# Tuning a nanobody against dihydroneopterin aldolase

The starting design is a 126-residue nanobody whose three binding loops, CDR1, CDR2 and CDR3, rest on a mostly helical patch of dihydroneopterin aldolase from Candidatus Kinetoplastibacterium. Every structure and binding change described here is a computational prediction, not an observation.

Target sequence: MKFSRKILIHDLIIESSVGILEREINNKQQIKIAAILKLESSDTNIDDIKHVLDYRQVVEIITKITTSKHFGLIETLSYNISDELMNTFPEIISLKMTITKFNVFSNCKNISIEEKYYR

Starting binder: QVQLVESGGGLVQAGGSLRLSCAASGNISDFLYAGWYRQTPGSQRELVATILVLTTGFAGNTNYVDSVKGRFTISGDNAKNTVYLQMSSLKPEDTAVYYCNLRKAGYSSDSRYLYWGQGTQVTVSS

The two are predicted to dock like this:
Amino acid sequence: MKFSRKILIHDLIIESSVGILEREINNKQQIKIAAILKLESSDTNIDDIKHVLDYRQVVEIITKITTSKHFGLIETLSYNISDELMNTFPEIISLKMTITKFNVFSNCKNISIEEKYYR
Amino acid sequence: QVQLVESGGGLVQAGGSLRLSCAASGNISDFLYAGWYRQTPGSQRELVATILVLTTGFAGNTNYVDSVKGRFTISGDNAKNTVYLQMSSLKPEDTAVYYCNLRKAGYSSDSRYLYWGQGTQVTVSS
Repeated sequence: MKFSRKILIHDLIIESSVGILEREINNKQQIKIAAILKLESSDTNIDDIKHVLDYRQVVEIITKITTSKHFGLIETLSYNISDELMNTFPEIISLKMTITKFNVFSNCKNISIEEKYYR
Repeated sequence: QVQLVESGGGLVQAGGSLRLSCAASGNISDFLYAGWYRQTPGSQRELVATILVLTTGFAGNTNYVDSVKGRFTISGDNAKNTVYLQMSSLKPEDTAVYYCNLRKAGYSSDSRYLYWGQGTQVTVSS
């Protein structure tokens, strides 16, 4: 039986150094990262981690990149994460990345960017 | 600053084995990938093998150039801060200077994220 798989990483909360504002350059802030990984079609289901994309590795890669340096723009962070994931896991055919900043404006709960990446 | 020191190179007959080691002066888990490259005179450096580095140690996610698949194995020891390349069934065409590489998170082509060792010579005689 053929199937397609998505891995949904919902709300990773990561304390990160991001932003171009003076108050952001020297202070970490929490951001939220969500990712949807669309995988190649398969007809094989084996109960062994060696035969599936290990989502623990995905979470660690996202976290390691997000905390690796200061990113001025969350768009740049999104591209960096997505490029690494697409290079690390050939079975990902497309990837949707959503990154949210909180408390950007007093009258707006949060701001997100959403980008979709294709092979 | 990270310094990388390769060792284990030398002269070996075809069909023989060598194990290359790369000791890092900094914490290897600060990096995303470790790898081995090789270069012959007059050519560009060629990727040989890479391994994903996680905070818990080296993951099983490895990549090899086709010419070494089944003969070379990349591994690491997080406690010793060291990356290895086990080379078996060596051929004269494997003769090259072998370089260890560590890469931080970021674009793979950005040299600011790349750290190289000095290289170790491997010579395979027929």

Residues are numbered sequentially along each chain, not by an antibody scheme.

The binder's F31 and V53 make backbone hydrogen bonds to the target's K64, while its L32, L52, L54 and A105 rest against the target stretch from E60 to I65. Further along, binder Y33 hydrogen-bonds to target T88, and binder R103 forms a salt bridge with target E84.

Each step alters the best binder so far, called the template, and is compared with it.

## Step 1: T56S

Imagine a binder that differs from the template only by T56S. How does its affinity compare? It is predicted to be higher.

This CDR2 residue only grazes the target's E60, with or without threonine's methyl group. Elsewhere, binder A105 and Y107 settle against target K64 and K69, respectively, while binder T55 loses its packing on E60 and Y113 its hydrogen bond to K69. These shifts don't clearly explain the gain. T56S joins the template.

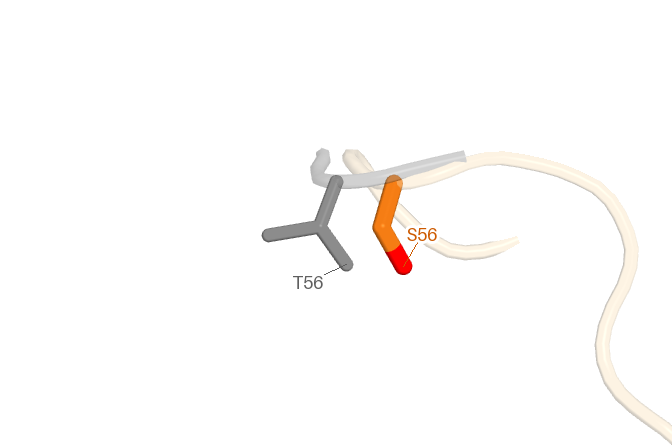
T56S, with no target residue close enough to draw; in the close-ups, old side chains are gray, new ones orange and target residues blue. Dashes in these pictures mark polar contacts in a single prediction; the text counts only contacts that most of the models share.

## Step 2: G106A

Does the G106A variant outperform the template? No, it is predicted to underperform.

In CDR3, G106 brushes the target's I65, S68, K69 and N80. Alanine brushes only S68 and K69, and the neighboring Y107 comes off K69. This version of the loop may accommodate a methyl group poorly, and glycine stays.

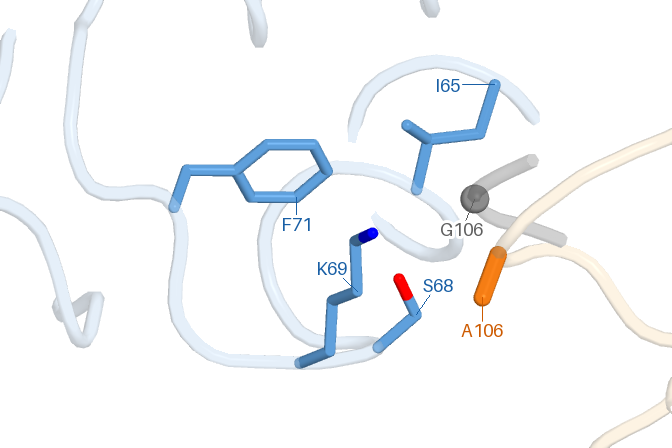
G106A with target residues I65, S68, K69 and F71.

## Step 3: R103S

Does R103S reduce binding? Yes, in the model it does.

Serine is too short and lacks the charge to replace this CDR3 arginine's salt bridge with target E84. Binder Y33 picks up contact with E84, but binder L52, A105 and Y107 all lose packing. The missing charge pair is the likely cost, so the template keeps R103.

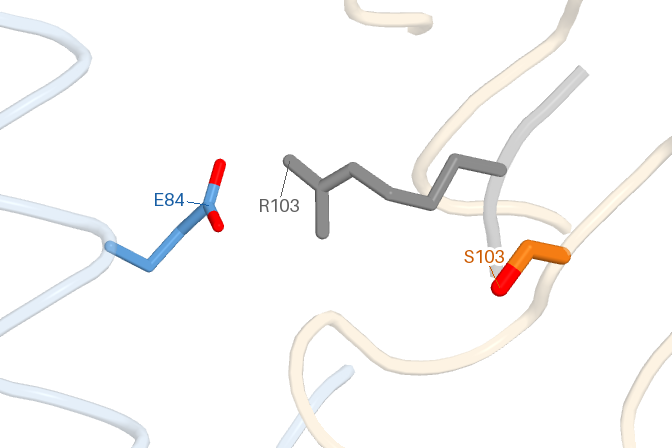
R103S with target residue E84.

## Step 4: S29R

What consequence does S29R have? Predicted binding becomes far weaker.

In the template, the backbone of CDR1's S29 hydrogen-bonds to target K64. The variant cannot be placed on the target reliably, so there are no trustworthy contacts to explain the drop. It is set aside.

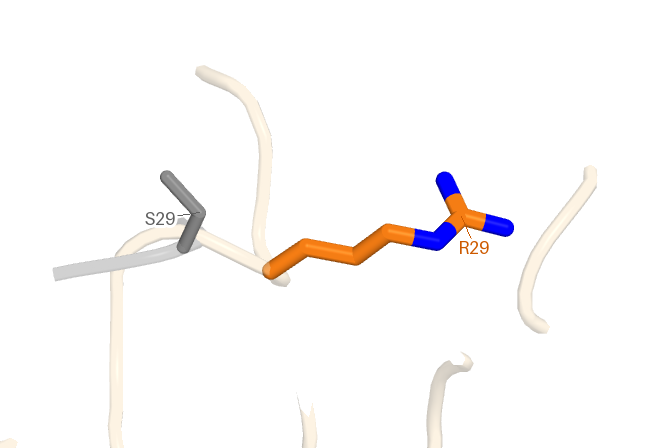
S29R laid onto the earlier design's pose, with no target residue near enough to draw.

## Step 5: L54Y

Does L54Y help, hurt or make no difference? It hurts predicted binding badly.

CDR2's L54 lies against the target's Q57 and E60. With tyrosine, the model finds no convincing binding arrangement. A larger, rigid ring may not fit where leucine does, though that is only an inference. Leucine remains.

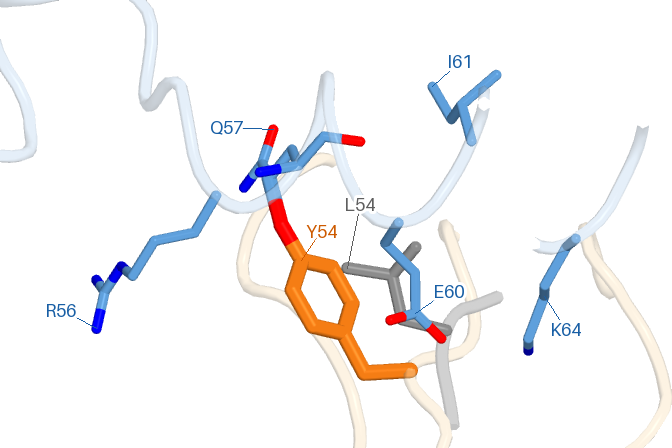
L54Y with target residues R56, Q57, E60, I61 and K64.

## Step 6: R103Y

How does affinity compare if the only change is R103Y? It is expected to be lower.

Tyrosine reaches target E84, but offers a neutral hydrogen bond in place of the salt bridge. Binder A105 also loses its packing on target K64. With serine and tyrosine both falling short, positive charge seems to matter here, and R103 stays.

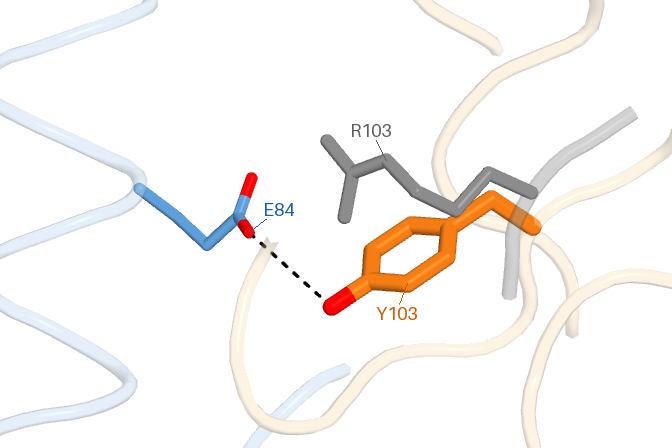
R103Y with target residue E84.

## Step 7: Y33R

Does the Y33R variant bind better than the template? Yes, the model says it does.

Arginine at this CDR1 position keeps tyrosine's hydrogen bond to target T88 and adds a salt bridge with E84. Its long side chain can serve both the hydroxyl and the acid, which plausibly explains the gain. Binder L32 also gains packing on target I65, while framework residues N61 and N63 engage target T88 and the N87 backbone, respectively. Y33R is carried forward.

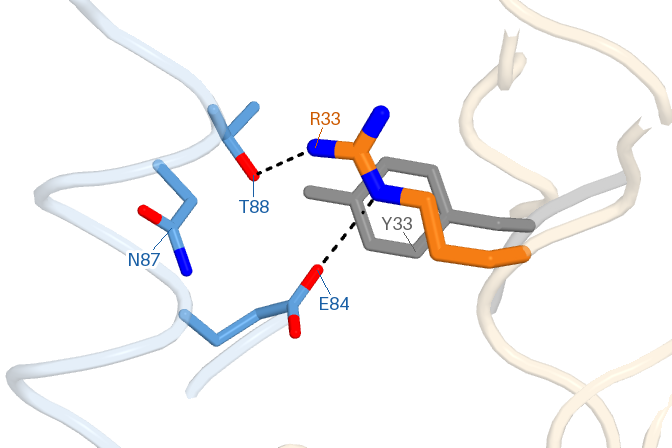
Y33R with target residues E84, N87 and T88.

## Step 8: S29R+V53K

Does S29R+V53K reduce binding? Yes, the predicted loss is large.

In the template, both positions make backbone hydrogen bonds to target K64. R29 keeps its bond, but K53 in CDR2 loses valine's and brings a positive charge close to the target lysine. Repulsion is a reasonable suspect, although the paired change cannot assign blame. Neither substitution is kept.

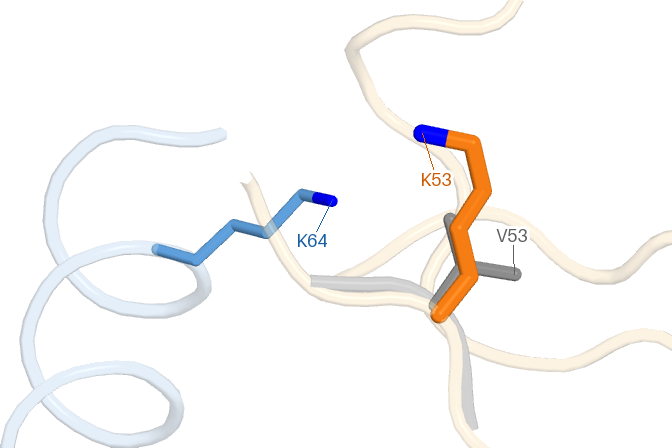
V53K with target residue K64.

## Step 9: A105S

What does A105S do to binding? In the prediction, essentially nothing.

CDR3's A105 nestles against target K64 and I65, and its backbone hydrogen-bonds to S68. The more polar serine gives up that packing but still bonds to S68. Binder Y113 replaces Y107 against target K69, and binder G106 and S108 lose hydrogen bonds. The rearrangement brings no net benefit, so the template stands.

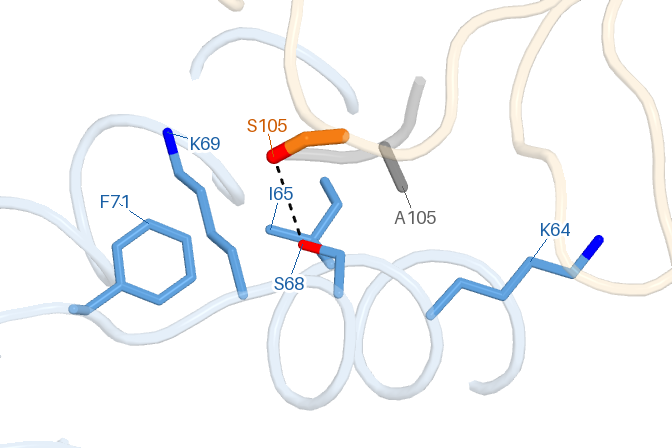
A105S with target residues K64, I65, S68, K69 and F71.

## Step 10: Y107D

Is Y107D helpful, harmful or neutral? It is predicted to be neutral.

CDR3's Y107 leans on target K69, whereas aspartate only skims K69 and N80 and forms no salt bridge. Binder A105, G106 and S108 lose hydrogen bonds, but Y113 moves onto K69, perhaps compensating. The ring at 107 looks dispensable, though the template is unchanged.

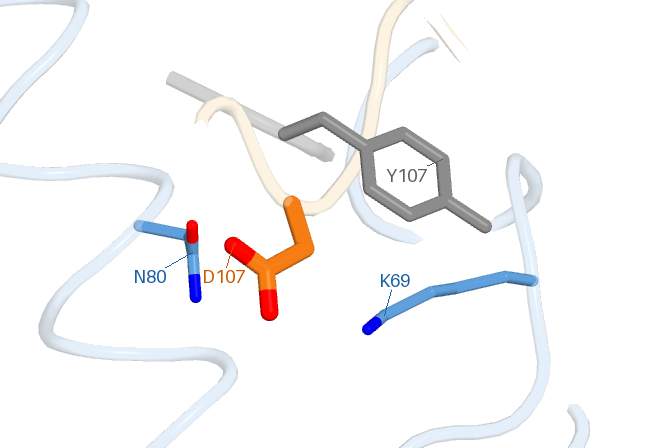
Y107D with target residues K69 and N80.

## Step 11: S108K

Suppose the template carries S108K. How does its affinity compare? The computed affinity is about the same.

Lysine turns this CDR3 residue's hydrogen bond with target D83 into a salt bridge, while binder G106 loses its backbone bond to target K69. The changes may cancel, and a flexible lysine often gains little from pairing at a surface. S108K is not adopted.

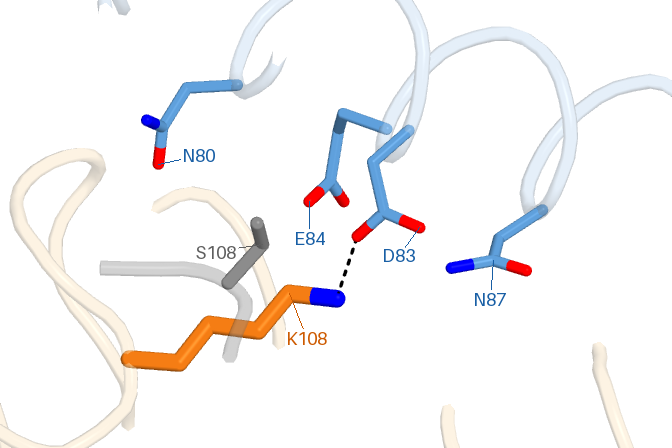
S108K with target residues N80, D83, E84 and N87.

## Step 12: S29Q+R33G

Does S29Q+R33G outperform the template? No, it is predicted to bind far worse.

Q29 preserves the backbone bond to target K64. Glycine at 33 has no side chain to hold target E84 or T88, and binder A105 and S108 lose their bonds to target S68 and D83. The contacts point toward R33G, but neither substitution is tested alone. Both are dropped.

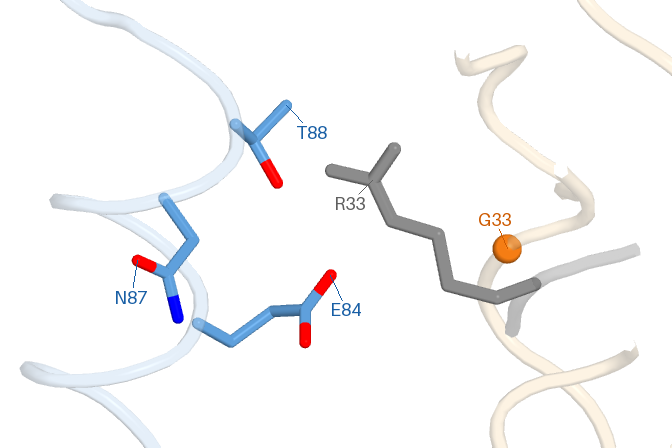
R33G with target residues E84, N87 and T88.

## Step 13: A105S+Y107R

Does A105S+Y107R weaken binding? No, it strengthens predicted binding.

S105 again trades packing on target K64 and I65 for a hydrogen bond to S68 alone. Position 107 leaves target K69: arginine forms a salt bridge with D83, makes a backbone hydrogen bond to E84 and lies against N87. Binder Y113 covers K69 and L32 gains contact with target I61, while G106 loses its bond to K69.

A105S alone is neutral on this template, so the gain probably comes from arginine reaching the acidic patch, possibly with serine's help. Both enter the template.

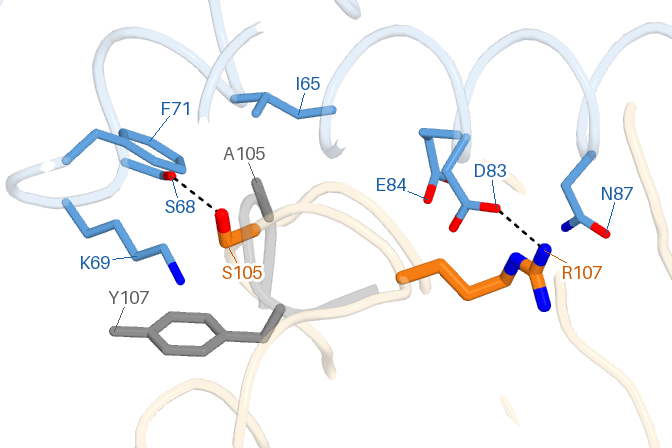
A105S+Y107R with target residues I65, S68, K69, F71, D83, E84 and N87.

## Step 14: R33D

What is the effect of R33D? Modelled binding becomes much weaker.

R33 holds target E84 and T88, and the aspartate variant has no dependable pose. A short, negative side chain would give up arginine's reach and face the like charge of E84, which fits the earlier results here. R33 stays.

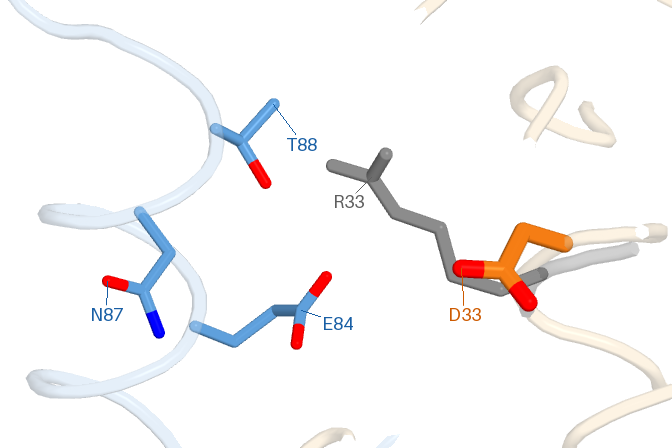
R33D with target residues E84, N87 and T88.

## Step 15: G106A

On the current template, does G106A help, hurt or neither? Neither, according to the model.

Glycine now only grazes target I65, N80 and E84, while alanine fits against I65 and N80. In exchange, binder R107 loses its backbone bond to E84 and its contact with N87. As in step 2, the methyl seems to disturb the next residue, but here new packing may offset that. Glycine is retained.

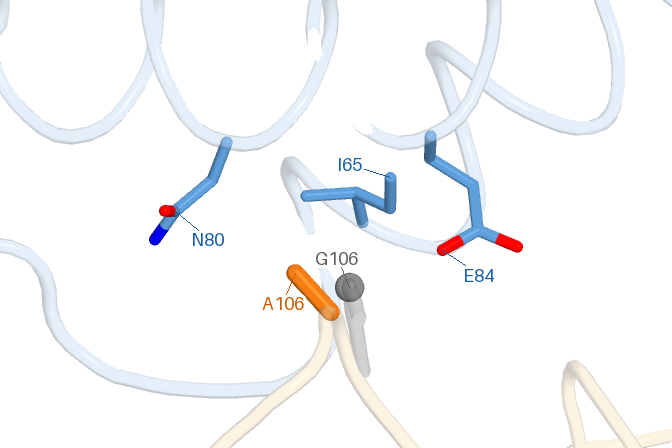
G106A with target residues I65, N80 and E84.

## Step 16: S29R

How does affinity compare when the current template carries S29R? It is predicted to be roughly unchanged.

Arginine keeps serine's backbone bond to target K64, and binder T55 gains packing on target E60. The contacts don't explain why the same substitution fares so differently in step 4, but its effect evidently depends on the rest of the design. S29 remains.

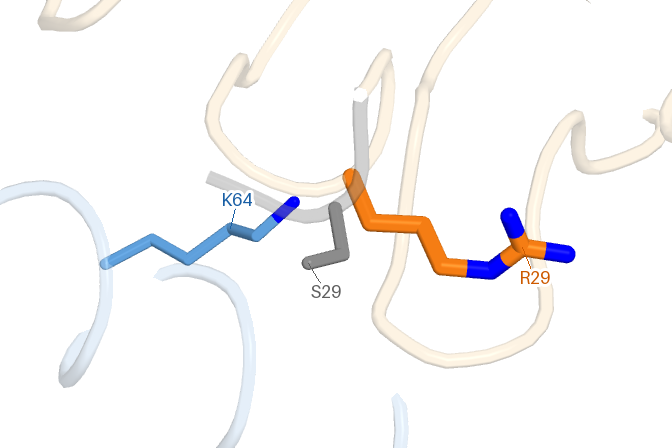
S29R with target residue K64.

## The resulting design

The best design is the step 13 template, carrying Y33R+T56S+A105S+Y107R. It is predicted to bind far better than the start, with a confidently modelled interface.

Final binder: QVQLVESGGGLVQAGGSLRLSCAASGNISDFLRAGWYRQTPGSQRELVATILVLTSGFAGNTNYVDSVKGRFTISGDNAKNTVYLQMSSLKPEDTAVYYCNLRKSGRSSDSRYLYWGQGTQVTVSS

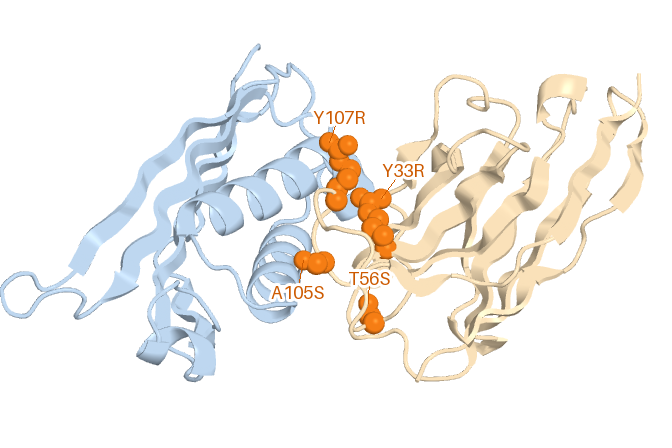
The whole final complex, with the target in pale blue, the binder in pale orange and side chains that differ from the start as orange spheres.

## What this target wants

The predictions favor long, positive side chains facing the target's acidic patch: binder R33 and R103 at E84, and R107 at D83. Charge pairing alone is no guarantee, as S108K shows.

Around target K64, they favor keeping the backbone hydrogen bonds from binder positions 29, 31 and 53. The best design also places aliphatic L32, L52 and L54 along the target helix from Q57 to I65. Small residues suit binder positions 56, 105 and 106, with serine preferred over threonine at 56, alanine or serine tolerated at 105, and glycine the safer choice at 106.

The predictions argue against an acid at binder position 33, serine or tyrosine at 103, and tyrosine at 54. They also suggest caution with positive charge near target K64: lysine at 53 is suspect, and arginine at 29 is at best neutral.